# Side-chain swaps in a nanobody against a bacterial PqqD family protein

The target is a bacterial PqqD family protein, possibly a single domain of it. The site in question is a set of strands and their flanking loops and helices, where methionines and other nonpolar side chains lie among several glutamates.

Target sequence: MDEKYFSRKACWHTMEGQLVVHDSFSEHAPRMITMEPWYAVVFMSADGEHTVGDFVIQMAAQYEAGEPAGLREQIHEIMGTLIEEGILRLHEEPEPLPTYFAEEYFEQDAEIRNQQMQADGLID

Starting nanobody (VHH) sequence: EVQLVESGGGLVQPGGSLTLSCAASGFTFSDSLMAWYRQAPGKKRELVAGIDSGGGAVYMDSVKGRFTISRDNAKNSVYLQMNSLRAEDTAVYYCARPRIIGPRLDGFGHWGQGTLVTVSS

Computed backbone of the complex, before any changes:
Amino acid sequence: MDEKYFSRKACWHTMEGQLVVHDSFSEHAPRMITMEPWYAVVFMSADGEHTVGDFVIQMAAQYEAGEPAGLREQIHEIMGTLIEEGILRLHEEPEPLPTYFAEEYFEQDAEIRNQQMQADGLID
Amino acid sequence: EVQLVESGGGLVQPGGSLTLSCAASGFTFSDSLMAWYRQAPGKKRELVAGIDSGGGAVYMDSVKGRFTISRDNAKNSVYLQMNSLRAEDTAVYYCARPRIIGPRLDGFGHWGQGTLVTVSS
């Protein structure tokens, strides 16, 4: 998975600094989702323009003593969970996020968002 | 067992008001985010409003200024005050507990059975 890019595929906003995700498109949709902190970091890092391997390197660089044992495996496990939940996907080429997944949900214009989603085939 | 039971739906004229209630049990309500969703006939279920454990609230654009979400942690209850009702507010309204993704096994999301709101002249 390290050679693949990863993207979030749900809308999100924050409430008092807590990430809240609105899953509208997975097989489990519709859902309101919250996450434990490490899961939220991975979801918010999923911009479609970095590989999983790039993300592991970036996270490892945060540790003064060097990469903790099992960091890559832990990140892969978290990504696997988010993929299974239907709110993260892997892909072969960099793809910038559409605005409706990139920006905070309640800061978006609802009409423009819905038009973009319709044009992209996510809604009818 | 987690249970969410909605009440307070009914028939109301345009411009009228209703208060929906949701009684929650089977989980630590005071720590949970809660939400109201609605589903109009032939449409997908959509978020109406959400409330965090401290009472902070968010609203979809079409209900801002008309609807108020609130909670009473002592009664394990969430409320939706709906004012200035319009025909397009006609839907089944659902109380929801979020899915919590993480290593914990008790993070399941839940829906109530719903309560019908009909806005008709």

Residues are numbered sequentially along each chain, without an antibody numbering scheme. All structures and binding changes come from computational prediction, and none is measured. Each step makes one swap in the parent, the best design up to that point, and is compared with it.

## Met34→Val

With Met34→Val in place in CDR1, the binder is predicted to underperform the parent, which is retained. The methionine only grazes target Met32, and valine makes no lasting contact. This position usually faces the nanobody core, so the cost may lie in poorer support for the loop.

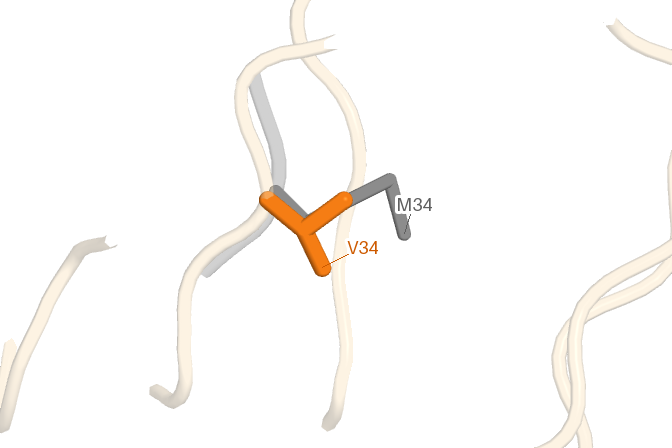
Met34→Val is shown with the old side chain in gray and the new in orange, and no target residue (blue in other close-ups) is near enough to draw. Dashes in these pictures mark polar contacts in a single prediction; the description keeps to bonds found in a majority of the models.

## Asp52→Ser

For Asp52→Ser in CDR2, the computation gives tighter binding, and the swap is carried forward. The aspartate rests against target Met15 and Glu16, placing two negative charges close together. Serine keeps the Met15 contact and hydrogen-bonds to Glu16, as the backbone of binder Gly56 now does too. Trading repulsion for hydrogen bonds plausibly outweighs the lost contact between binder Trp111 and target Pro30.

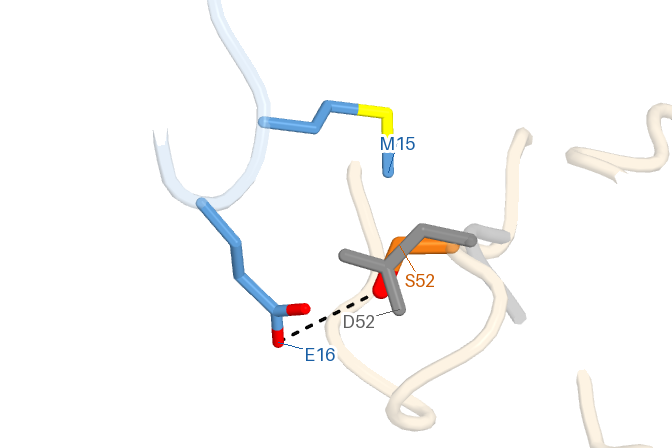
Asp52→Ser is shown with target Met15 and Glu16.

## Arg104→Asn

Following Arg104→Asn in CDR3, predicted binding is reduced, and the parent stands. The arginine forms a salt bridge with target Glu36, whereas the shorter, neutral asparagine has no stable partner on the target. Loss of the charge pair is the likely cause.

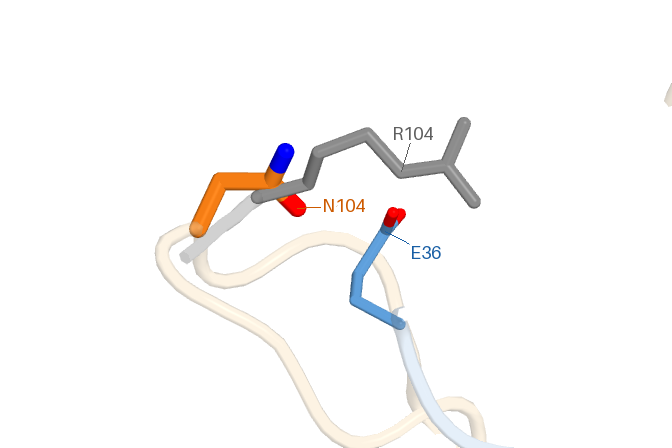
Arg104→Asn is shown with target Glu36.

## Gly109→Asp

Binding is modelled for Gly109→Asp in CDR3, which hurts it and is dropped. Neither residue holds a target contact, though binder Arg99 shifts its packing from target Ile33 to Arg31 and Glu85. The contacts do not clearly explain the loss, which may reflect an altered loop shape.

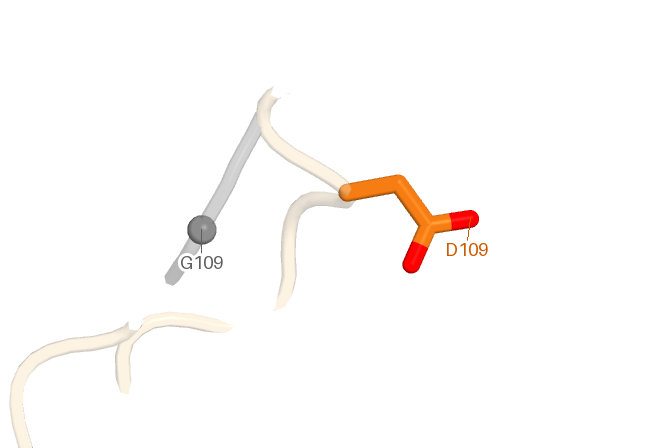
Gly109→Asp is shown with the old binder laid onto the new pose and no target residue in drawing range.

## Leu33→Asn

The Leu33→Asn variant probably binds far worse, according to the prediction, and is discarded. This CDR1 leucine lies against target Met15 and Met32. Asparagine gives up both for a hydrogen bond to target Gln18, apparently a poor return for uncovering a nonpolar patch.

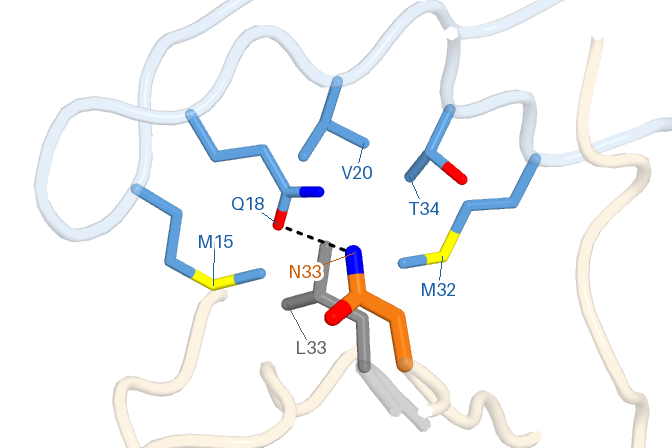
Leu33→Asn is shown with target Met15, Gln18, Val20, Met32 and Thr34.

## Leu105→Tyr

With Leu105→Tyr in CDR3, the binder is expected to bind less tightly, so leucine stays. The leucine has no persistent target contact in this parent, while tyrosine packs against target Glu36 and forms a backbone hydrogen bond with it. These added contacts leave the decline unexplained.

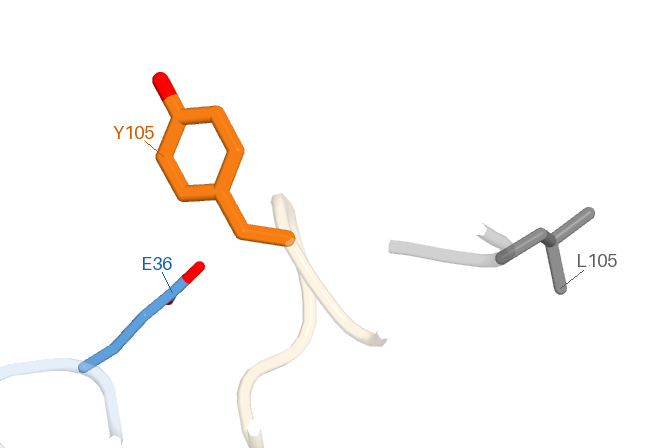
Leu105→Tyr is shown with target Glu36, the old binder laid onto the new pose.

## Ile101→Phe

With Ile101→Phe in place in CDR3, the modelled binder falls short of the parent, and the swap is not kept. Isoleucine nestles among target Ile33, Tyr39, Leu82 and Glu85. Phenylalanine leaves Tyr39 and reaches target Met35 and Ile87, while preserving the main-chain hydrogen bonds to target Thr34 and Glu36.

New contacts form elsewhere, including binder Leu47 with target Phe106. However, binder Tyr37 loses its hydrogen bond to the target Met32 backbone, and binder Arg99 and Pro103 come off target Ile33 and Tyr39, respectively. The larger ring seems to fit only by disturbing the surrounding interface.

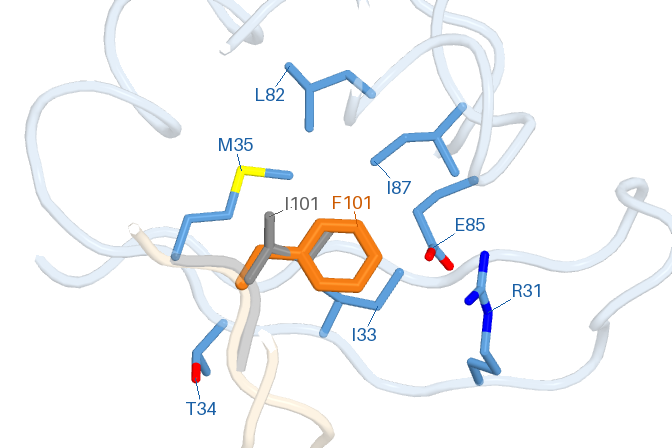
Ile101→Phe is shown with target residues including Ile33, Met35, Leu82, Glu85 and Ile87.

## Ala35→Ile

For Ala35→Ile in CDR1, computed binding is weaker, and alanine is retained. Both residues touch target Met32, but with isoleucine present, that methionine loses its packing with binder Pro98 and its main-chain hydrogen bond with binder Arg99. The extra bulk may push it away from CDR3, a cost that new contacts from binder Ile100 and Ile101 to target Met35 do not appear to repay.

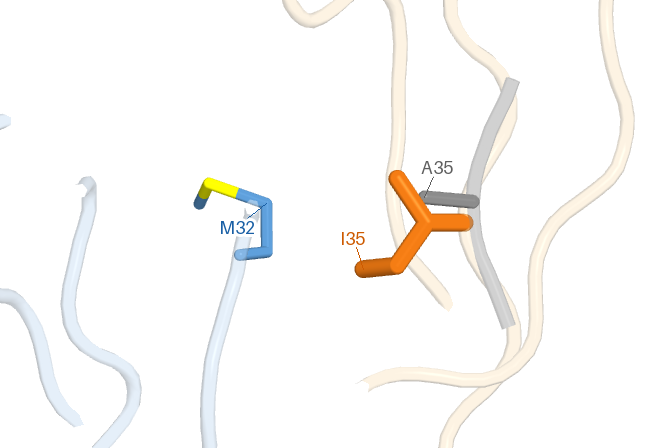
Ala35→Ile is shown with target Met32.

## Phe108→Pro

Following Phe108→Pro in CDR3, predicted binding is enhanced, and this variant becomes the parent. Neither residue engages the target steadily. Elsewhere in the loop, binder Arg104 and Leu105 gain backbone hydrogen bonds to target Glu36, and binder Ile101 exchanges target Leu82 for Met35. Proline restricts the backbone and may favor a loop shape that supports these contacts.

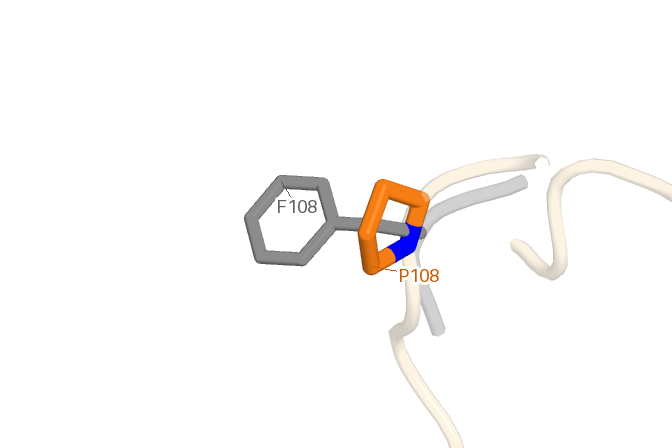
Phe108→Pro is shown with no target residue close enough to draw.

## Leu33→Arg

Binding is modelled for Leu33→Arg in CDR1, which weakens it, so the parent is unchanged. Arginine abandons the leucine's contact with target Met15, lying instead along target Gln18 and Thr34 and hydrogen-bonding to Gln18. Binder Tyr37 and Trp111 gain contacts without rescuing the variant. As with asparagine, a polar link to Gln18 seems no substitute for nonpolar packing on Met15.

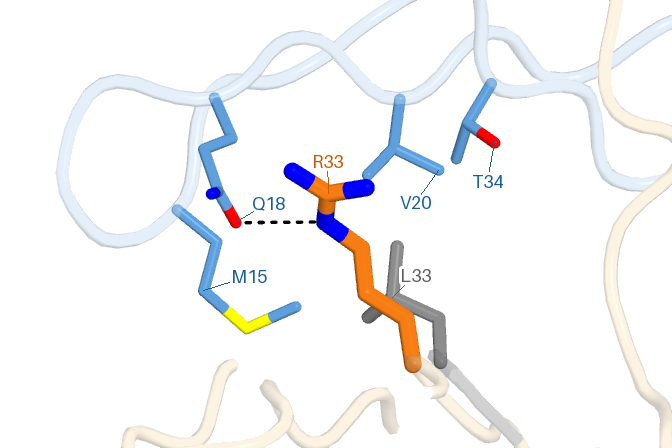
Leu33→Arg is shown with target Met15, Gln18, Val20 and Thr34.

## Ile100→Asn

The Ile100→Asn variant is predicted to bind far worse and is set aside. This CDR3 isoleucine only brushes target Thr34, whereas asparagine hydrogen-bonds to target Thr34 and Glu36. Despite some gains elsewhere, binder Arg99 loses target Ile33, binder Ile101 loses target Met35, and binder Arg104 loses its backbone hydrogen bond to Glu36. The isoleucine may therefore serve mainly to stabilize the loop.

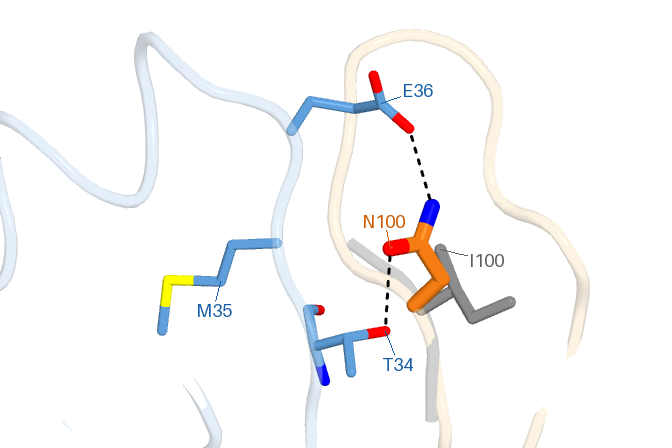
Ile100→Asn is shown with target Thr34, Met35 and Glu36.

## Ile100→Gly

With Ile100→Gly, the binder is expected to bind much less tightly, and isoleucine again stays. Glycine also just skims target Thr34, and binder Leu105 gains a contact with target Met35, so the contacts do not account for the drop. Together, the two swaps here suggest that CDR3 depends on a bulky nonpolar residue for its own structure.

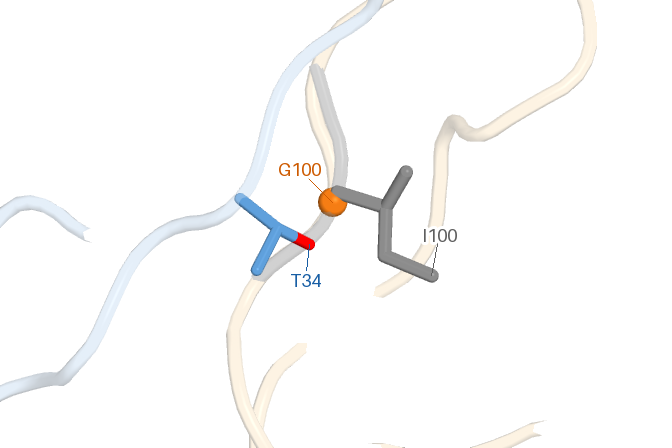
Ile100→Gly is shown with target Thr34.

## Gly107→Ser

With Gly107→Ser in place in CDR3, the binder is predicted to outbind the parent, and the swap is adopted. Neither residue has a stable target contact, and the only addition is packing between binder framework Tyr37 and target Arg31. Serine may help by limiting loop flexibility, although the contacts cannot establish this.

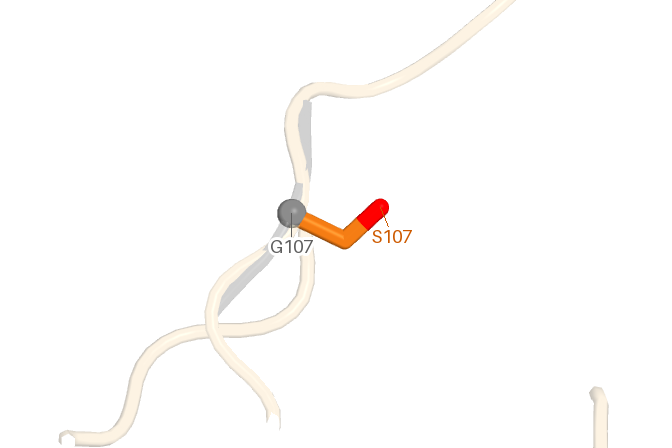
Gly107→Ser is shown with no target residue within drawing range.

## Arg99→Lys

For Arg99→Lys in CDR3, the computation gives far weaker binding, and arginine is kept. Lysine preserves the salt bridge to target Glu85 and the main-chain hydrogen bonds to target Met32 and Thr34, and it avoids the arginine's close approach to the like-charged target Arg31. Its packing moves from target Ile33 to Glu85, however, and binder Tyr37 loses Arg31. These changes look modest for so large an effect, but they suggest that arginine's shape matters beyond its charge.

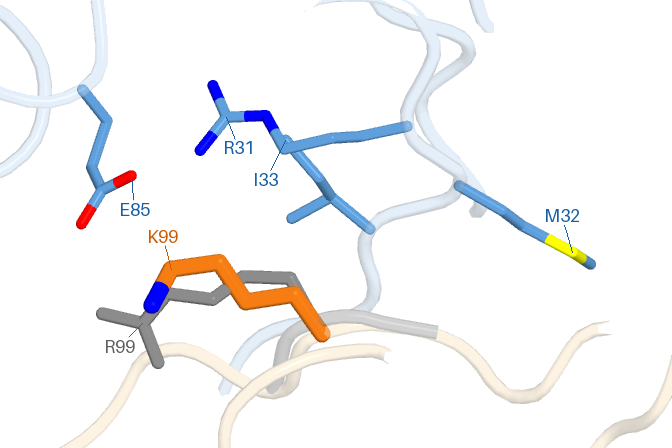
Arg99→Lys is shown with target Arg31, Met32, Ile33 and Glu85.

## Gly50→Asn

Following Gly50→Asn in CDR2, predicted binding is essentially unaltered, and the parent remains. Glycine makes marginal contact with target Met15, while asparagine packs against target Met32. Binder Pro98 gains target Ile33, but binder Leu33 and Tyr37 lose target Met15 and Arg31, respectively. The gains and losses may simply cancel.

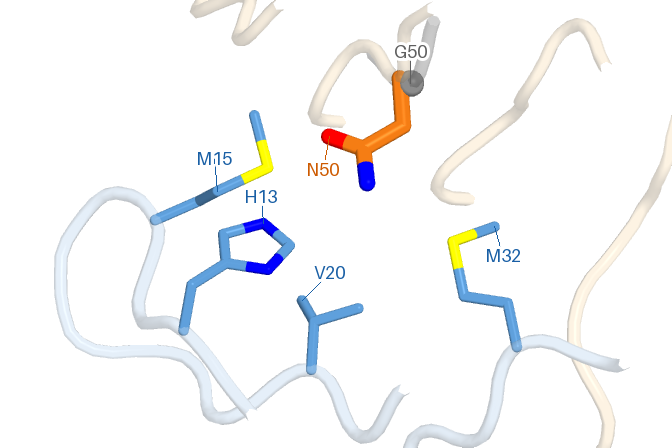
Gly50→Asn is shown with target His13, Met15, Val20 and Met32.

## Asp52→Ser/Gly107→Ser/Phe108→Pro

The best design overall carries Asp52→Ser/Gly107→Ser/Phe108→Pro. It is predicted to bind far better than the starting nanobody, and its interface is modelled with confidence.

Final sequence: EVQLVESGGGLVQPGGSLTLSCAASGFTFSDSLMAWYRQAPGKKRELVAGISSGGGAVYMDSVKGRFTISRDNAKNSVYLQMNSLRAEDTAVYYCARPRIIGPRLDSPGHWGQGTLVTVSS

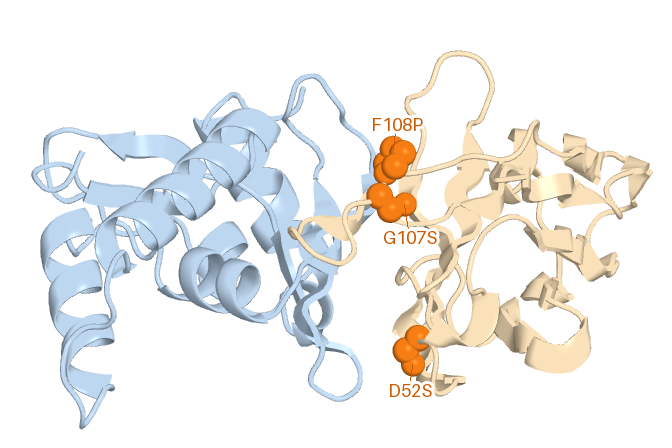
The final complex is shown with the target in pale blue, the binder in pale orange and the side chains that differ from the start as orange spheres.

## What the target wants from a binder

The predictions favor a CDR3 whose backbone pairs with target Met32, Thr34 and Glu36 through binder positions 99 and 101. Arginine suits position 99, where it reaches target Glu85 and Ile33, and isoleucine suits position 101, between the target's strand and helices. Binder Arg104, near target Glu36, is preferred to asparagine. Binder Ile100, Ser107 and Pro108 are favored despite little direct contact, probably because they shape the loop.

Over target Met15 and Met32, the predictions favor nonpolar side chains of fitting size, with leucine at binder position 33 and a small alanine at 35. Beside target Glu16, they favor a small, neutral hydrogen-bond donor at binder position 52.

They disfavor an acidic residue at binder position 52 or 109, polar replacements at 33 or 100, glycine at 100, and added bulk at 35, 101 or 105. Even conservative swaps such as Met34→Val and Arg99→Lys carry a predicted cost, and a new hydrogen bond is a poor reason to give up established nonpolar packing.